Mutating a minibinder against Cohnella RelE

The starting design was a 74-residue helical minibinder against RelE from Cohnella, the mRNA-degrading endonuclease of a RelBE toxin-antitoxin system.

Target: MYSVRFSSKRVEKEVKCLEKKDRVIAEAVFEELMKEPRPAKYQYEQLLCNSVVKKLKAGRVRIFYMINENLKEIVVGRVCYRTSNTYQCEPSSWFRGVVA

Starting design: MKTEEEIMEEASRELLRIAKAKGPNAKAEARRVLRKAARENREIGVTGPPGLDSDYLEDHFGLSEKEVKRLFNQ

The two are predicted to dock like this:
């Protein structure tokens, strides 16, 4: 089983800013990631610019995370709704200070 | 012989280059890159969706999820 943590308190705020129904979806995603870091239940993708960053689509919600296989840890770096500006902020900045 | 990881990394690099160039034929060029990657995957026995950021492909190339899935399901 994997542990799930946020890369920073910013991510905690991002989850809290979701509408309640979408927060429930995000929490269900986190629970699923603990069981299976590459879930078939959700649309699981990778970023073009950084294949280490995984993207999961759950309804309107997008969850960006990294998988640390050695530590059996999921680090969630961003939670948001769909945006056309995703790559304008360097995805590596979402994980600043996280050791792979 | 390339692995799936190598095939998809090469495709990703080409797609990013095409999007950055913002040329008038970007959609057609992106389709060609994806068709090539799909063919290379099939040659090594890999089938199914490519696992690439579908929002990015739609926003930068106008390629829908369904279109991309069709390219990889042949």
């Amino acid at each position: 089983m994997y542990s799930v943590r946020f890369s920073s308190k910013r991510v905690e705020k991002e989850v809290k800013c979701l509408e309640k129904k979408d927060r429930v979806i995000a929490e269900a995603v986190f629970e699923e990631l603990m069981k299976e870091p590459r879930p078939a239940k959700y649309q699981y993708e990778q970023l073009l610019c950084n294949s280490v960053v995984k993207k999961l689509k759950a309804g309107r919600v997008r969850i960006f995370y990294m998988i640390n296989e050695n530590l059996k840890e999921i680090v969630v770096g961003r939670v948001c709704y769909r945006t056309s500006n995703t790559y304008q902020c360097e995805p590596s900045s979402w994980f600043r200070g996280v050791v792979a | 012989m390339k692995t799936e990881e190598e095939i998809m990394e090469e495709a990703s690099r080409e797609l990013l280059r095409i999007a950055k160039a913002k040329g008038p034929n970007a959609k057609a060029e992106a389709r060609r890159v994806l068709r090539k990657a799909a063919r290379e995957n099939r040659e090594i026995g890999v089938t199914g969706p490519p696992g690439l950021d579908s929002d990015y492909l739609e926003d930068h190339f106008g390629l829908s999820e369904k279109e991309v899935k069709r390219l990889f399901n042949q």

The binder's first helix lay against target L48, C49 and S51. A loop formed backbone hydrogen bonds with target strand residue Q46, while acidic side chains on the third and fourth helices faced target K55, K57, R62 and R82. All structures and effects here came from computation, and none was checked by experiment. Residues belong to the binder unless labelled as the target's.

Design 1. D53G, D59S and E65I removed three acids from the starting design. D53 had formed a salt bridge with target K55 and a hydrogen bond with target Y87; D59 had paired with target R82, and E65 with target K57. The variant was predicted to bind far worse, and no reliable complex emerged. Losing these charge pairs together was a plausible cause.

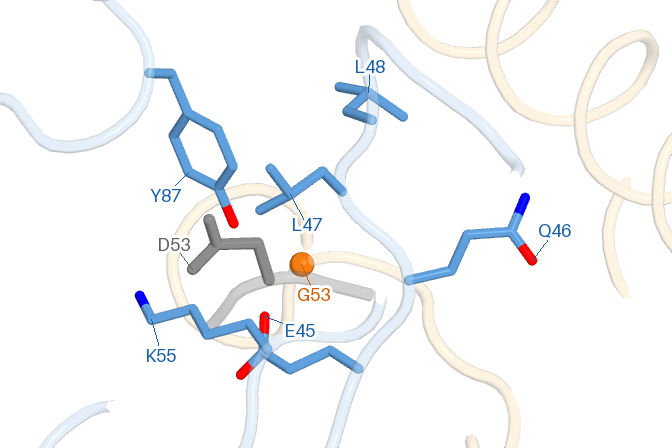
D53G near target Q46, K55 and Y87, with the old side chain gray, the new one orange and target residues blue. These views use one predicted model apiece and draw its polar contacts as dashes; only those that persist from model to model count as bonds in the text.

Design 2. L57K changed a third-helix leucine that only grazed target L48. By the model, this design was much less likely to bind, with no convincing placement on the target. So faint a contact could not explain that; the leucine may have supported the binder's own core, where a charge would be costly.

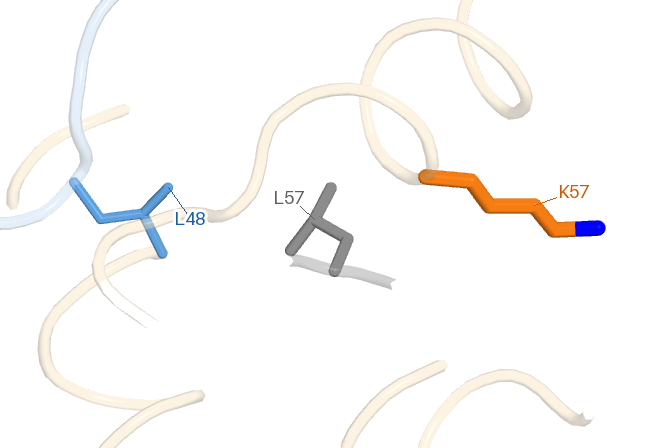
L57K laid onto the earlier design's pose, beside target L48.

Design 3. L15F and L16N replaced leucines resting on target L48, with L16 also reaching target C49, while D53Y replaced the partner of target K55. Together they were predicted to impair binding severely, leaving the pose uncertain. Lost hydrophobic packing, a lost salt bridge or added bulk could each have contributed.

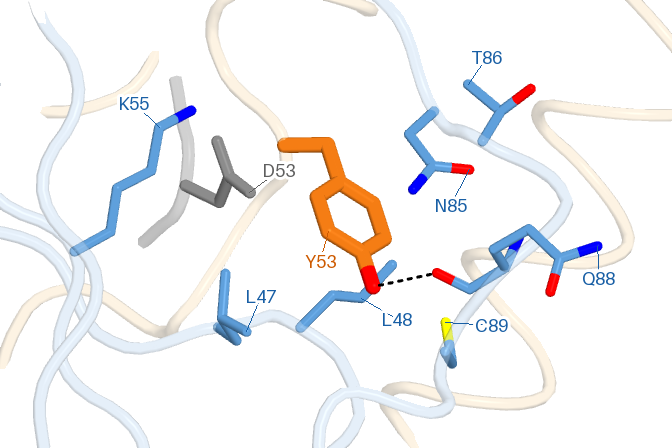
D53Y among target L47, L48 and K55.

Design 4. N41H and P50I altered residues with no consistent target contact. E65S removed an acid that bonded to target Q43 and K57 but sat near the similarly charged target E45. The design was predicted to bind more tightly than the start and became the current lead. H41 and I50 made no lasting contacts, S65 brushed target Q43 and K57, and M8 now met target Q46. Relief of repulsion or a more adaptable loop may have helped, though the mutations were not separated.

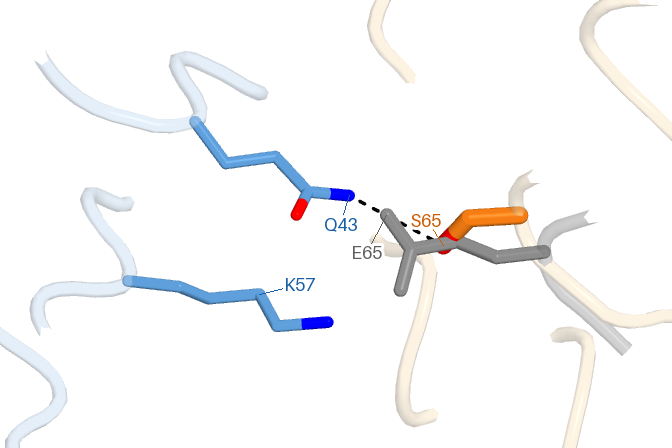
E65S beside target Q43 and K57.

Design 5. S12G trimmed a serine resting on target L48, while E58R and D59E changed acids paired with target R82. Binding was predicted to be weaker than for the current lead. G12 scarcely reached target L48, and E59 kept the salt bridge. R58 put positive charge near target K57, R62 and R82, making repulsion a likely contributor.

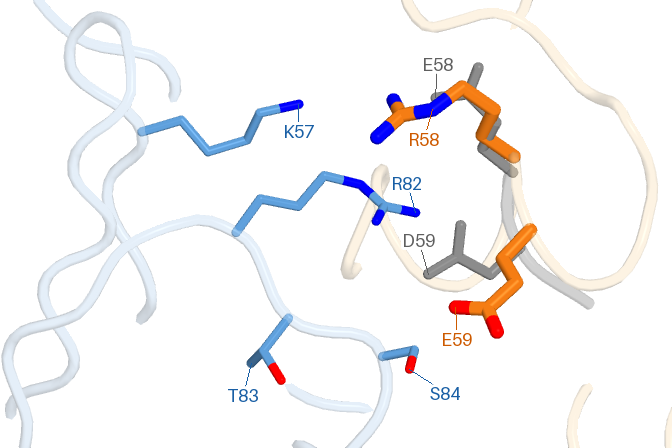
E58R and D59E near target K57, R82 and S84.

Design 6. S12T, G51S and D55E came together. S12 had touched target L48, G51 had bonded backbone to backbone with target Q46, and D55 had bridged target K55, K57, R62 and R82. The combination was predicted to destabilize the complex greatly, and no dependable pose was found. Each mutation added only a little bulk, suggesting that at least one site had little spare room.

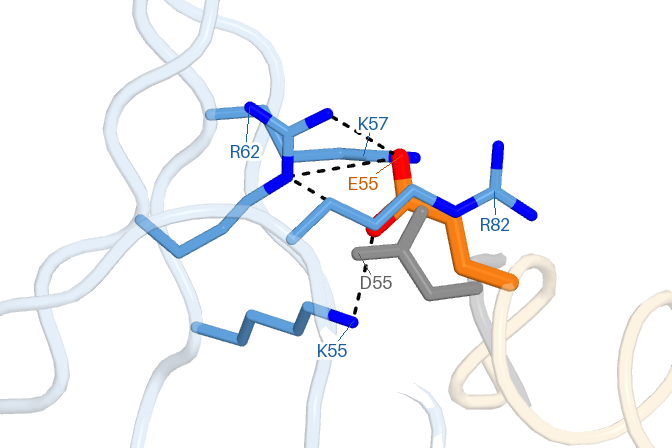
D55E amid target K55, K57, R62 and R82.

Design 7. G48R added a long side chain at a loop position with no regular target contact. This was predicted to improve binding, and the design became the current lead. R48 lay against target A40, and I50 now packed along target Y44, E45 and Q46, although M8 lost its packing on target Q46. The arginine probably helped in part by settling the loop against the strand.

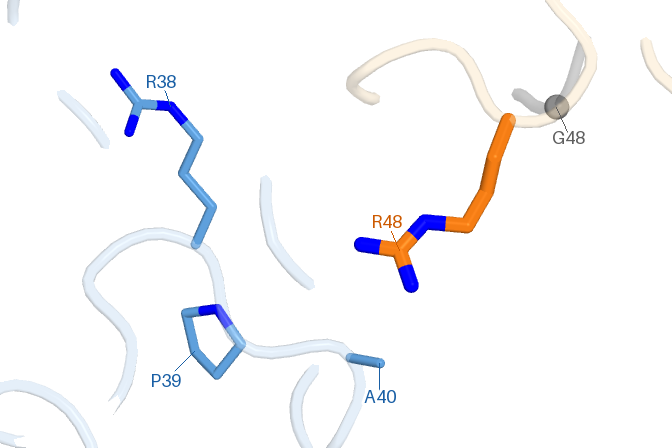
G48R beside target R38, P39 and A40.

Design 8. L57I revisited the leucine at the fringe of target L48. Predicted binding was essentially unchanged, and the current lead stayed. I57 made no persistent target contact. Set beside L57K, this suggested that the position needed hydrophobic character more than an exact shape.

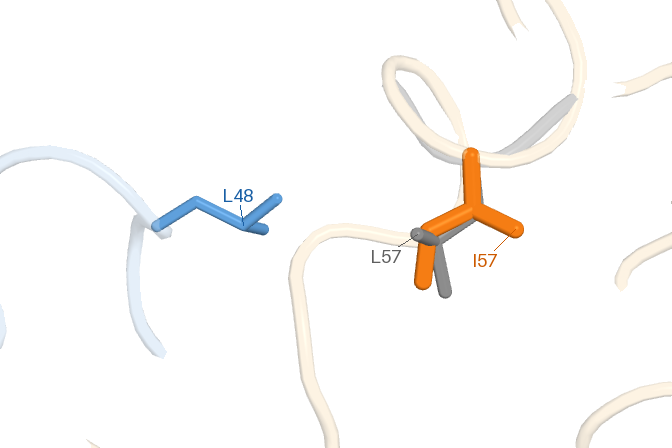
L57I near target L48.

Design 9. Y56M replaced a tyrosine that lay against target L48 and Y87. The design was predicted to bind much more weakly. M56 still reached target L48 but not Y87, and D53 also lost its packing on target Y87. A flexible methionine apparently could not span this surface as tyrosine had.

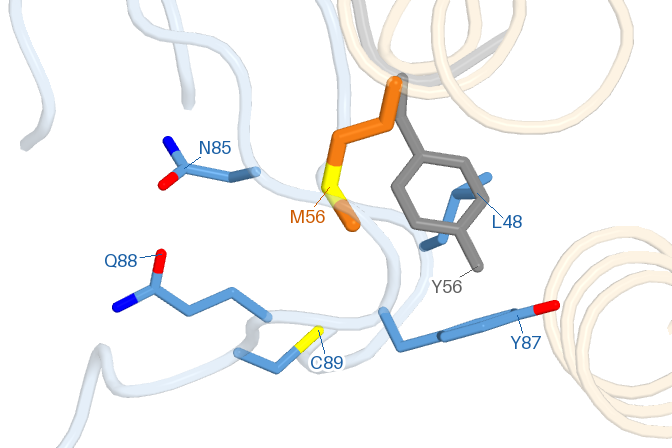
Y56M near target L48 and Y87.

Design 10. S12Y enlarged the small residue facing target L48. Predicted binding fell sharply. Y12 kept that contact and added a hydrogen bond to the backbone of target Q46, but D53 lost its own backbone bond there. L15 also came away from target L48, and L16 from target Y87. The ring probably wedged its neighbours out of place.

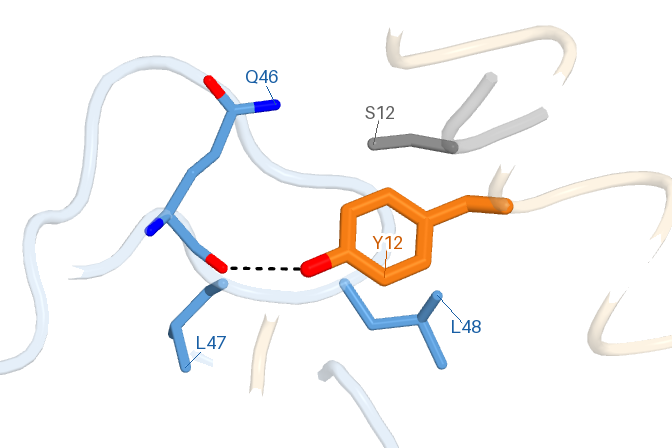
S12Y beside target Q46, L47 and L48.

Design 11. M8N, S54T and K69Y were combined. M8 had skimmed target Q46, S54 had hydrogen-bonded to target E45 and K57, and K69 had made no stable contact. The set was predicted to stabilize the complex and became the current lead. N8 remained marginal, while T54 kept the hydrogen bonds and added packing on target E45. Y69 rested on target Q43 and hydrogen-bonded to target E45, and L52 gained contact with target L48. Fuller coverage of the strand may explain the gain, although no single mutation could be credited.

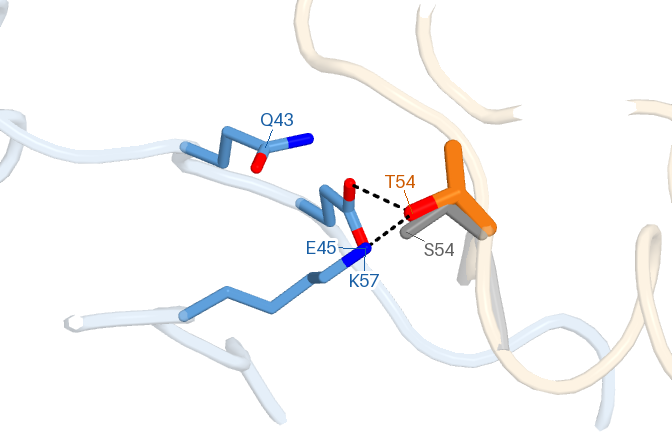
S54T near target Q43, E45 and K57.

Design 12. S12F placed a ring at the contact with target L48, while D53N and D59Q neutralized the partners of target K55 and R82. The model made binding far less likely and gave no trustworthy pose. Crowding, as suspected for S12Y, may have compounded the loss of charge pairing.

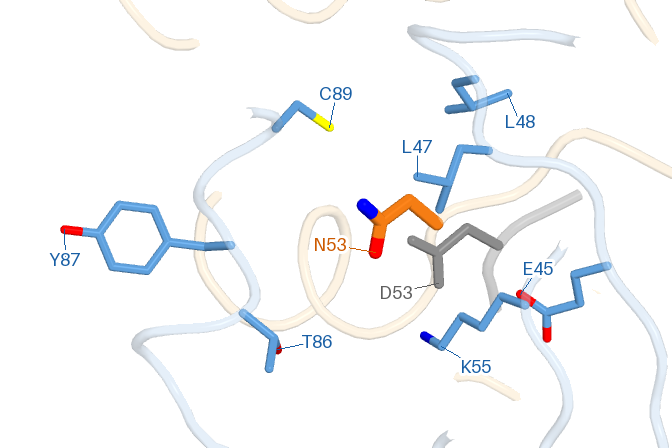
D53N among target E45, K55 and Y87.

Design 13. G51L, Y56F and D59E changed a glycine backbone-bonded to target Y44 and Q46, the tyrosine on target L48 and Y87, and an acid paired with target R82. The design was predicted to bind far worse. L51 packed on target Y44 but lost the backbone bond to it, and E59 hardly reached target R82. F56, like M56, missed target Y87, hinting that the full tyrosine side chain mattered.

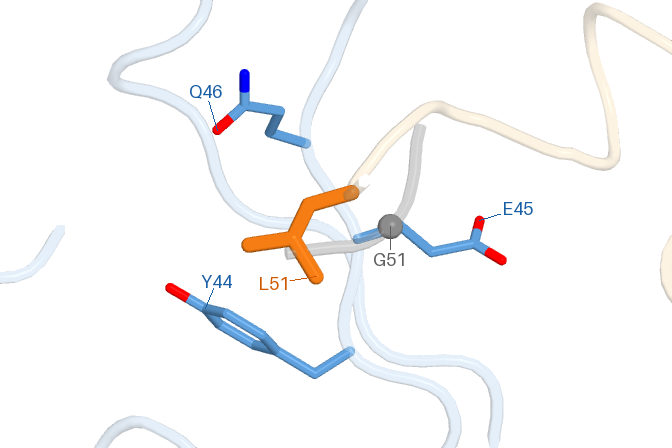
G51L along target Y44, E45 and Q46.

Design 14. S12G shortened the residue on target L48, while D53N and E58Q turned the acids facing target K55 and R82 into amides. A large loss of binding was predicted. N53 kept its backbone bond to target Q46, but had only a hydrogen bond in place of the salt bridge and no bond to target Y87. G12 and Q58 made faint contacts. Neutral amides seemed poor substitutes beside this basic surface, though the glycine may have shared the blame.

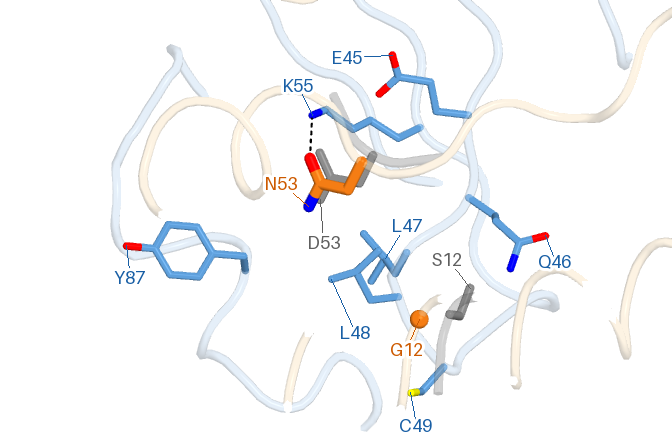
D53N and S12G near target L48, K55 and Y87.

Design 15. E9L removed a hydrogen bond to target S51, S12V changed the serine on target L48, and L52I reshaped a leucine on target Q46 and L48. These mutations were predicted to impair binding heavily. L9 and V12 both packed on the target, but I52 made only glancing contacts and I50 left target E45 and Q46. Branching close to the backbone at 12 or 52 may have unseated the loop.

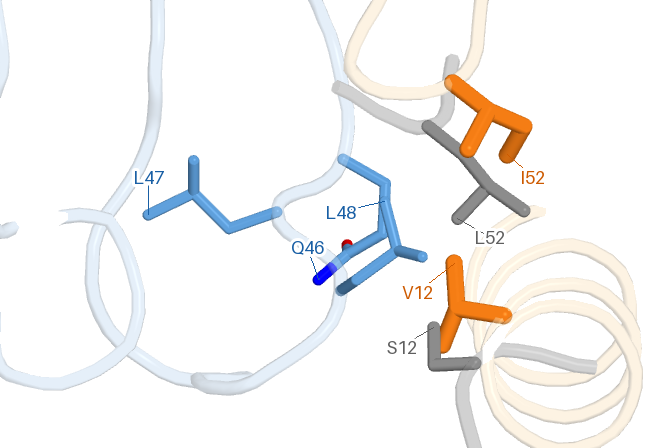
L52I and S12V around target Q46, L47 and L48.

Design 16. L52T, D53Y and Y69N replaced the leucine on target Q46 and L48, the acid bridging target K55, and the tyrosine on target Q43 and E45. Predicted binding was much weaker, with no credible arrangement of the complex. Losing packing and a charge pair along the same stretch was a likely reason.

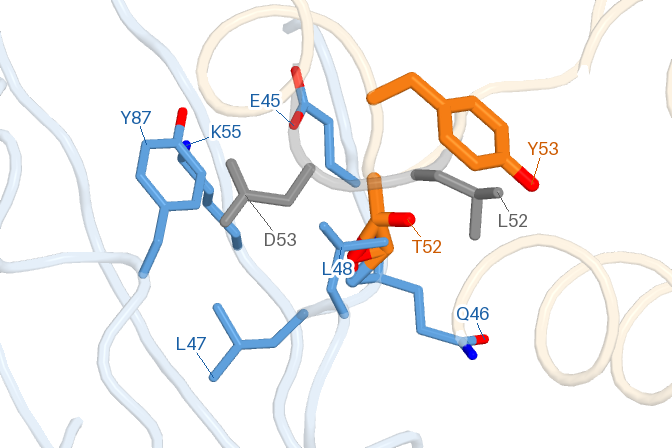
D53Y and L52T near target Q46, L48 and K55.

Design 11 was the best overall, carrying M8N, N41H, G48R, P50I, S54T, E65S and K69Y. It was predicted to bind far better than the start, with a confidently modelled interface.

Final design: MKTEEEINEEASRELLRIAKAKGPNAKAEARRVLRKAAREHREIGVTRPIGLDTDYLEDHFGLSSKEVYRLFNQ

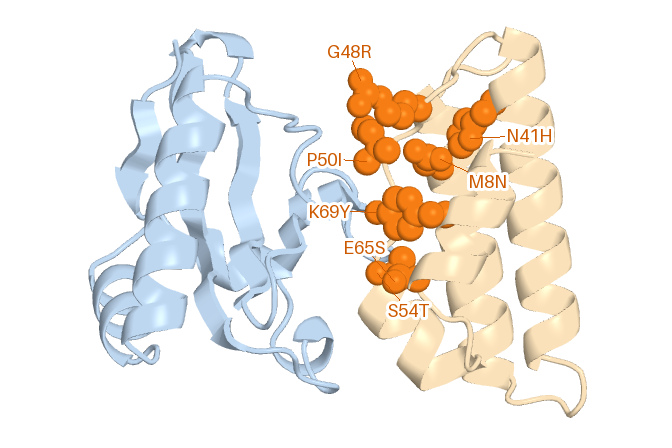
The final complex, with the target pale blue, the binder pale orange and side chains that differ from the start shown as orange spheres.

The predictions favored a loop lying closely along target Y44 to Q46, with backbone hydrogen bonds from G51 and D53 and packing from I50 and L52. Arginine at 48 helped on its own, while T54 and Y69, introduced together, combined hydrogen bonding with packing around target Q43 and E45. Around target L48 and Y87, the preferred arrangement was L16, a tyrosine at 56 and a small serine at 12, with a hydrophobic residue nearby at 57.

For the basic patch of target K55, K57, R62 and R82, the predictions favored keeping D53, D55, E58 and D59, although these were only ever changed alongside other residues. The acid at 65, near target E45, appeared dispensable. The changes to avoid, by the model, were bulk at 12, methionine at 56 and lysine at 57 and, less certainly, side chains at 51 and neutral or positive replacements for the acids facing that patch.